An exposed loop phenylalanine, next to a valine, is the landmark of this site on TsaE, a tRNA threonylcarbamoyladenosine biosynthesis protein from the Patescibacteria group. The binder is a 71-residue helical minibinder. All structures and binding effects here are computed, and none has been measured.

Target sequence: MKKILNSPIETEEFGWEFAQTLKTRQDTATIVALEGNLGSGKTTFVQAVAKALGVKEHLTSPTFVIMKPYELHDQLFKRLIHVDAYRLKHGEELTRLAWPRYANDPGNIIFIEWPEHVADILPADAKKIALTFIDEHTRGIEL

Starting design: MSKPEVFMKIAEYLVDRYGEDVSLSELFDIAEEFIEKNADFLDRDDTRLLIEAFEEYAERKLREREEARRR

Structure prediction before any mutation:
């Protein structure tokens, strides 16, 4: 599916719609891999989905801590994990941290920015979303 | 004292002043700010060990809250 998002409001609406499609897995976390260059709207999309799942905090990319968990309440998932792999070179950098605990818990929904930097440890069936910058007000999204 | 033990004490010091009700996202906001402010003094290995300390601290606090709730 390809869609054009012409405003932050449309991004929020699409984030809500996407959140309604999410399902838990039996043994492992649900992983959403967000591809796209700087300015393509990856973090804005994660914020939109997080808001739909009840996160009240302002979500920012975890540049230094790499993985940042948010507790969820009265939701299908127990936690949302926001991962920023921008500074990483290999999946081992995640597996040396808490990634195995997060990825092996079906209560988690994981959003990972810059998944290509850690592709070696991502499951082949991770959900892939590609965001593209079109212009100042417009982004493309493909799922 | 080993580096992991030193970094755990740093994590404890930074987080414990917020009380028992600190959320996971708040804990990692504290970590993010500390690492950012000290980036010039932390090499890649030290940064990894510090993140590991915050992750271990968070797991310990979650385990403690789960145990207290069952009583």
């Amino acid at each position: 599916m390809k869609k054009i998002l012409n405003s932050p409001i449309e991004t929020e609406e699409f984030g809500w719609e996407f959140a309604q499609t999410l399902k838990t897995r039996q043994d492992t976390a649900t992983i959403v891999a967000l591809e796209g260059n700087l300015g393509s709207g990856k973090t804005t999309f994660v914020q939109a989905v997080a808001k739909a799942l009840g996160v009240k905090e302002h979500l920012t990319s975890p540049t230094f801590v790499i993985m940042k968990p948010y507790e969820l309440h009265d939701q299908l998932f127990k936690r949302l994990i926001h991962v920023d792999a921008y500074r990483l070179k290999h999946g081992e950098e995640l597996t040396r941290l808490a990634w195995p605990r997060y990825a092996n818990d079906p209560g988690n929904i994981i959003f990972i920015e810059w998944p290509e930097h850690v592709a070696d440890i991502l499951p082949a069936d991770a959900k892939k979303i590609a965001l593209t910058f079109i212009d100042e007000h417009t982004r493309g999204i493909e799922l | 004292m080993s580096k992991p033990e030193v970094f755990m004490k740093i994590a404890e010091y930074l987080v414990d002043r917020y009380g028992e009700d600190v959320s996971l996202s708040e804990l990692f906001d504290i970590a993010e700010e500390f690492i950012e402010k000290n980036a010039d003094f932390l090499d890649r290995d030290d940064t990894r060990l510090l993140i590991e300390a915050f992750e271990e601290y968070a797991e310990r606090k979650l385990r403690e809250r789960e145990e207290a709730r069952r009583r």

Binder helix 2 runs along the target's F64 loop and the following strand, while helix 3 faces target E93 through R101. Each variant is built on, and compared with, the working design, the best one so far.

## Variant 1: F28W

F28W leaves predicted affinity essentially unchanged and is not kept. Both rings lie against target V65, K68 and P69, so the larger one finds no new partner.

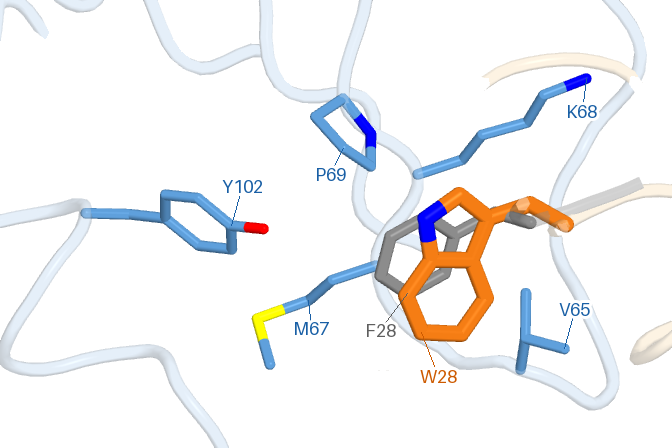
F28W beside target V65, K68 and P69, with the old side chain gray, the new one orange and target residues blue. These views use one predicted model apiece and draw its polar contacts as dashes; some don't hold up in repeat predictions, and the text doesn't count them.

## Variant 2: E55Q

With E55Q, predicted affinity holds steady, and E55 stays. The helix 3 glutamate rests on target L97 and A98 and hydrogen-bonds to the A98 backbone. Glutamine loses the packing but keeps the bond, suggesting that the charge is dispensable.

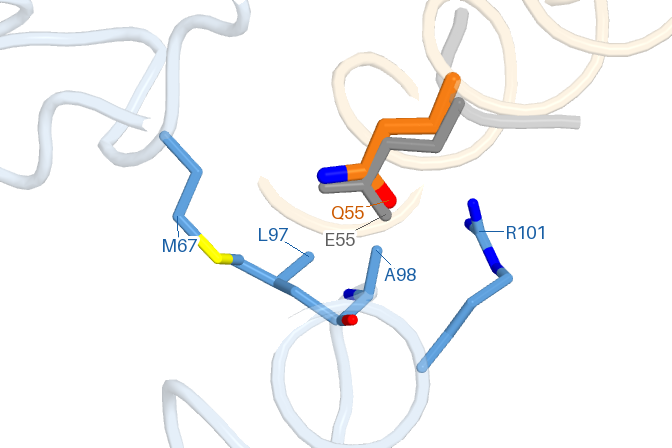
E55Q near target L97 and A98.

## Variant 3: E55Y

Predicted affinity decreases with E55Y. The variant has no reliable pose, so contacts cannot show why tyrosine fails to replace glutamate here.

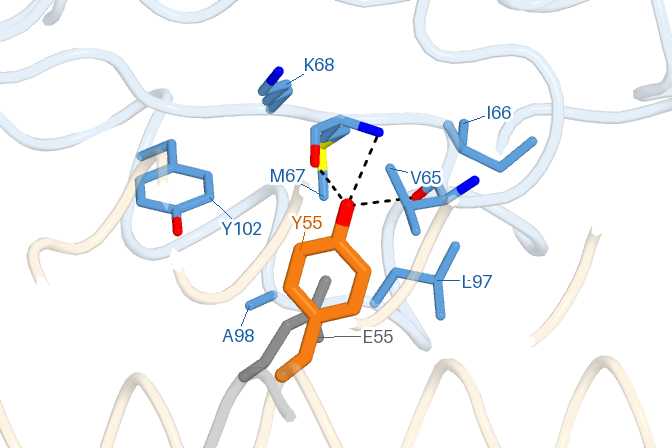
E55Y with target M67, L97 and A98.

## Variant 4: E59F

E59F brings a large increase in predicted affinity and becomes the working design. On helix 3, glutamate leans on target R101 and forms a salt bridge with it. Phenylalanine spreads across target A98, R101 and Y102, probably burying more nonpolar surface, while binder E56 takes over the salt bridge.

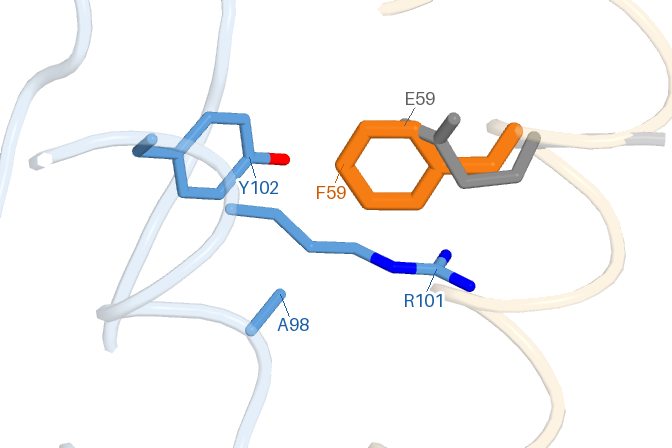
E59F against target A98, R101 and Y102.

## Variant 5: E52R/E55D/F59R

Under E52R/E55D/F59R, predicted affinity decreases sharply. No dependable pose emerges. Trading the ring for a positive charge near target R101 is a plausible cause, but the swaps cannot be separated.

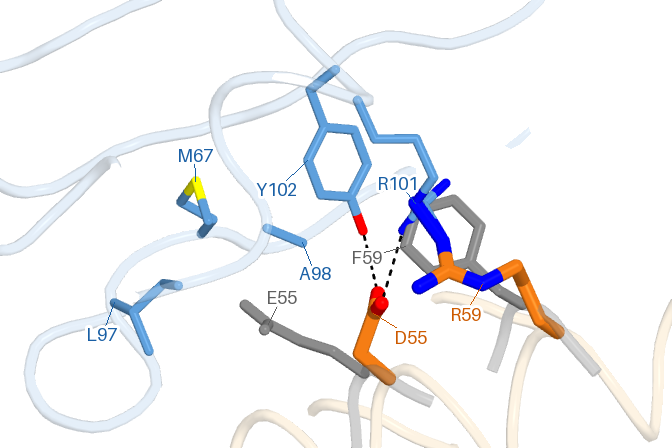
E55D and F59R near target L97, A98, R101 and Y102.

## Variant 6: L24E/E36M/R63D

L24E/E36M/R63D increases predicted affinity, and all three swaps carry forward. Like the leucine before it, E24 touches target P69, and it adds a salt bridge to target R79 despite the nearby negative E71. M36 covers target F64 as glutamate did. Where R63 had no lasting partner, D63 pairs with target R101, displacing binder E56. Better charge matching may explain the gain, though no swap is tested alone.

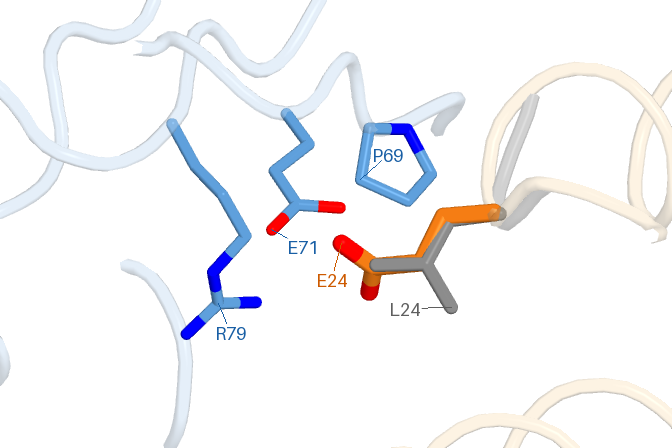
L24E among target P69, E71 and R79.

## Variant 7: E32Q

Predicted affinity decreases when E32Q is introduced. The helix 2 glutamate sits against the target loop, hydrogen-bonding to the backbone of T63, F64 and V65. Glutamine trades the T63 bond for one to S61. A carboxylate, which accepts hydrogen bonds at both oxygens, probably suits this run of backbone NH groups better.

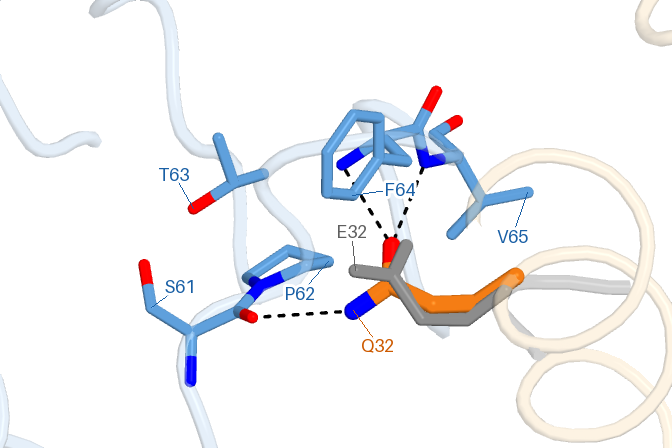
E32Q at the target loop from S61 to V65.

## Variant 8: L62G

For L62G, the result is a decrease in predicted affinity. Leucine only grazes target R79 and glycine has no steady contact, so little is lost directly. Glycine may instead destabilize helix 3.

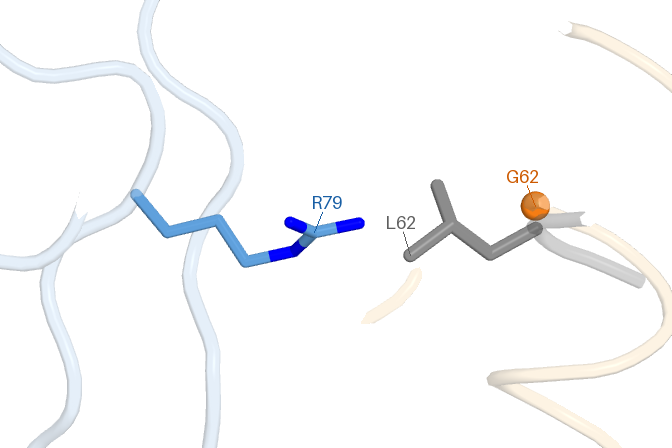
L62G near target R79.

## Variant 9: E24N/E55K

A large decrease in predicted affinity follows E24N/E55K. The pose is uncertain. Asparagine cannot form the salt bridge to target R79, and lysine lacks an acceptor for the target A98 backbone; either could matter.

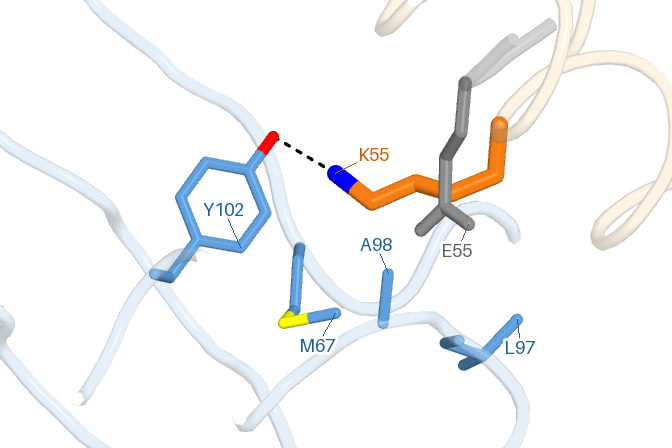
E55K near target M67, L97 and A98.

## Variant 10: I51Q/E52D/L62Y

I51Q/E52D/L62Y decreases predicted affinity steeply, leaving no trustworthy pose. Binder E52 and L62 only skim the target, whereas I51 nestles against target V65 and L97. A polar amide on that greasy patch is the likeliest, though unproven, cause.

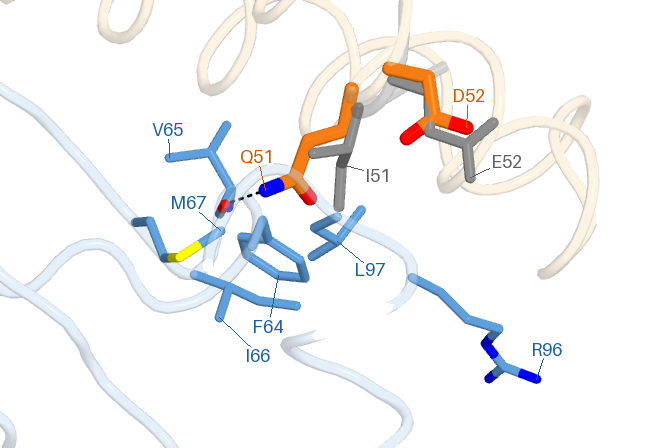
I51Q and E52D near target V65, R96 and L97.

## Variant 11: R44Q/R48D

With R44Q/R48D, predicted affinity decreases greatly. On helix 3, Q44 gives up the salt bridge to target E93. D48 replaces arginine's like-charge packing against target R96 with a salt bridge, yet binder E32 loses its packing on target P62 and V65. An attractive new charge pair does not guarantee a better interface.

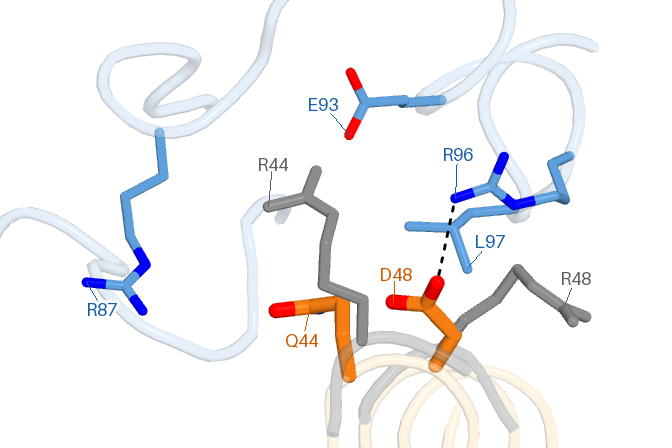
R44Q and R48D near target E93 and R96.

## Variant 12: R44Q/E55Y/F59L

Predicted affinity barely moves with R44Q/E55Y/F59L, and the working design stays. Q44 again loses target E93, and L59 retains only target R101 of the ring's partners. Y55 now touches target M67 and L97 and hydrogen-bonds to the V65 and M67 backbone, perhaps offsetting those losses. Tyrosine's effect thus seems to depend on context, and R44Q alone may not explain variant 11.

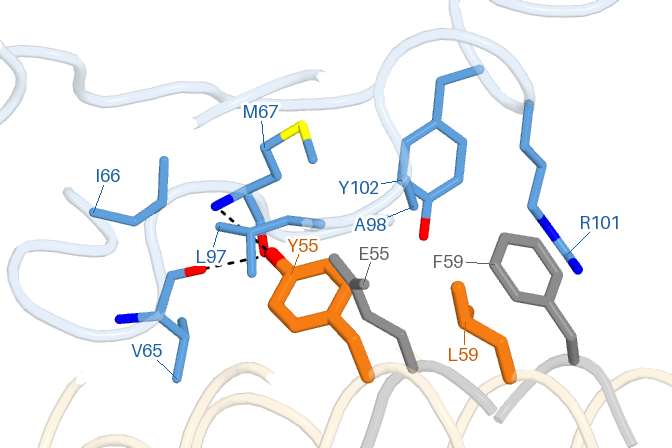
E55Y and F59L with target V65, M67, L97 and R101.

## Variant 13: I51L/D63G

I51L/D63G produces a large decrease in predicted affinity. Leucine keeps isoleucine's partners, target V65 and L97, but G63 drops the salt bridge to target R101, and binder E32 loses some loop packing. The missing charge, a looser helix or leucine's different shape could each contribute.

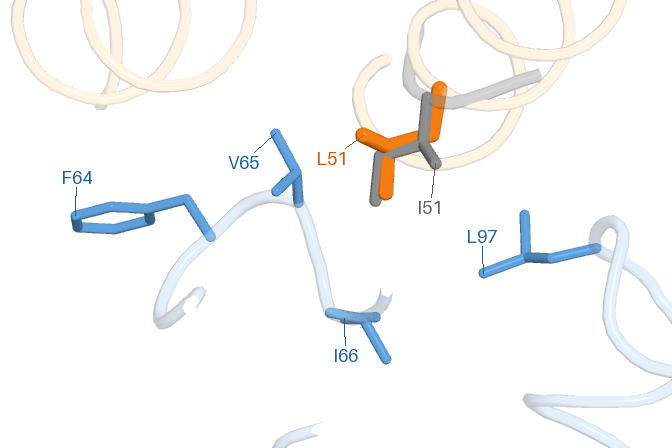
I51L beside target V65 and L97.

## Variant 14: S25E/R48K/F59R

Predicted affinity decreases heavily for S25E/R48K/F59R. With no credible pose, only the old contacts offer clues. The small S25 hydrogen-bonds to target E57 and fits against P69 and Y70, where glutamate might be crowded and repelled. K48 stays positive near target R96, and R59 again removes the ring.

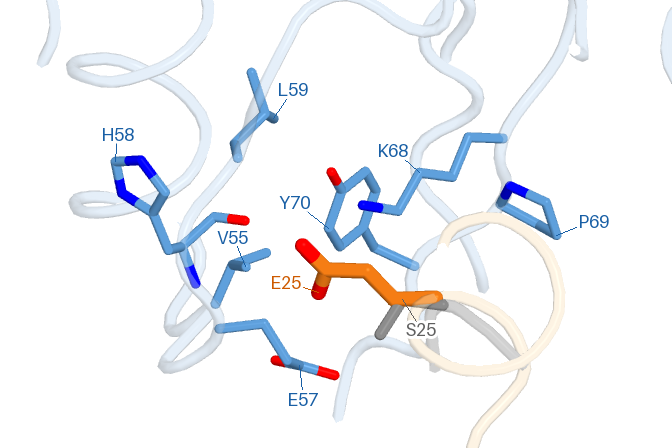
S25E, laid onto the earlier design's pose, near target E57, P69 and Y70.

## Variant 15: F59M/R69A

F59M/R69A decreases predicted affinity. Methionine touches target R101 but lets go of A98 and Y102, while alanine removes only a glancing contact with target E71. Reduced coverage at binder position 59 seems the likelier explanation.

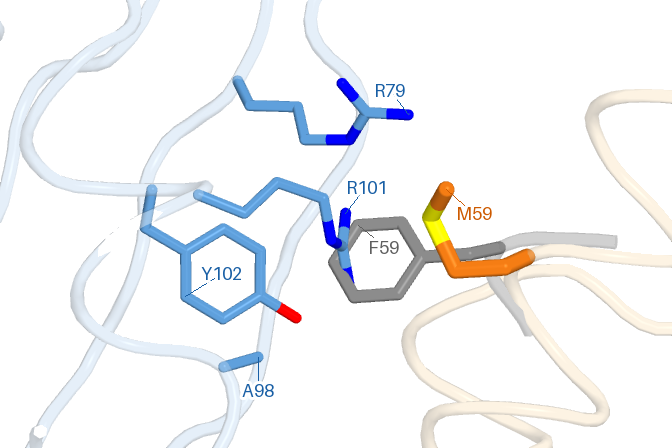
F59M near target A98, R101 and Y102.

## Variant 16: S23G/F28N

On making S23G/F28N, predicted affinity decreases markedly, and the pose is unresolved. S23, in a binder loop, only brushes target E57, but F28 covers target V65, K68 and P69. Small, polar asparagine probably cannot cover that surface as phenylalanine and tryptophan do.

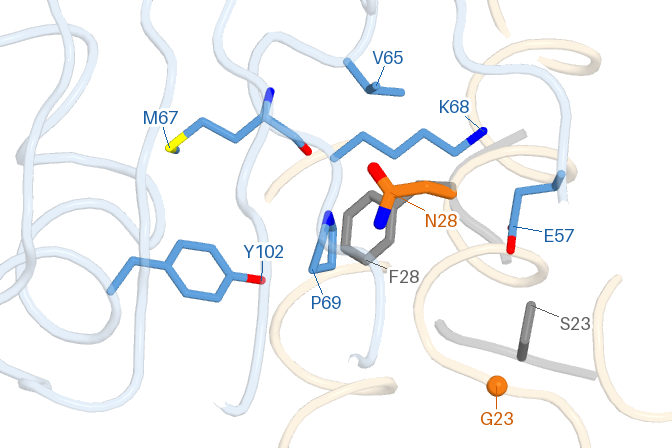
S23G and F28N near target E57, V65, K68 and P69.

## Variant 17: D29E/I35L

Predicted affinity increases with D29E/I35L, and both helix 2 swaps are kept. E29 preserves the salt bridge to target K68. Isoleucine touches only target F64, whereas leucine also reaches V65, and binder A39 joins in on F64. Binder F28 loses V65, but fuller packing around the loop may outweigh that. Both new residues also favor helices, and their shares are unknown.

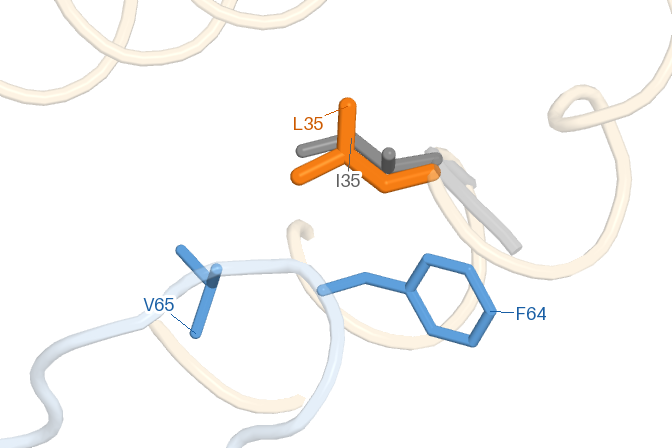
I35L against target F64 and V65.

## What the target wants

The best design overall is variant 17, carrying L24E/D29E/I35L/E36M/E59F/R63D, with a confidently modelled interface and much higher predicted affinity than the start.

Final design: MSKPEVFMKIAEYLVDRYGEDVSESELFEIAEEFLMKNADFLDRDDTRLLIEAFEEYAFRKLDEREEARRR

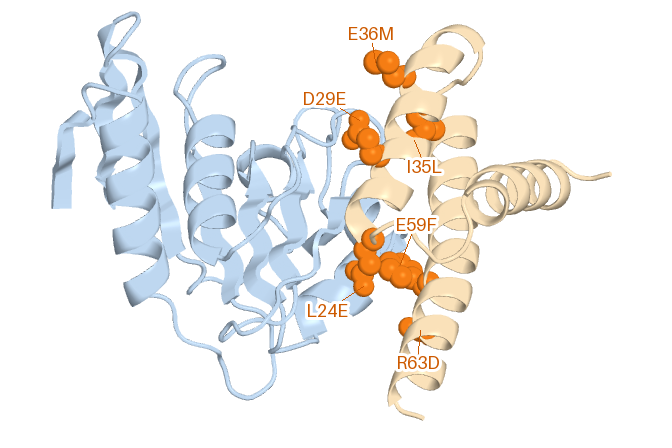
The final complex, with the target pale blue, the binder pale orange and side chains changed from the start as orange spheres.

The predictions favor nonpolar cover for target F64, V65 and L97, supplied by binder L35, M36, A39 and I51, with glutamate at binder position 32 to engage the loop backbone. They favor an aromatic ring at position 28, over target K68 and P69, and phenylalanine at 59, across target A98, R101 and Y102. That last choice is the clearest single gain.

Around these patches, the favored design has acids at binder positions 24, 29 and 63, facing target R79, K68 and R101, and a small serine at 25 beside target E57, though none is tested in isolation. Glutamate or glutamine serves at 55, while tyrosine is context-dependent.

The predictions argue against glutamine at 32 and glycine in helix 3. More tentatively, since the evidence comes from combined swaps, they disfavor polar residues at 28 and 51, arginine at 59, lysine at 55, and aspartate at 48 despite its salt bridge.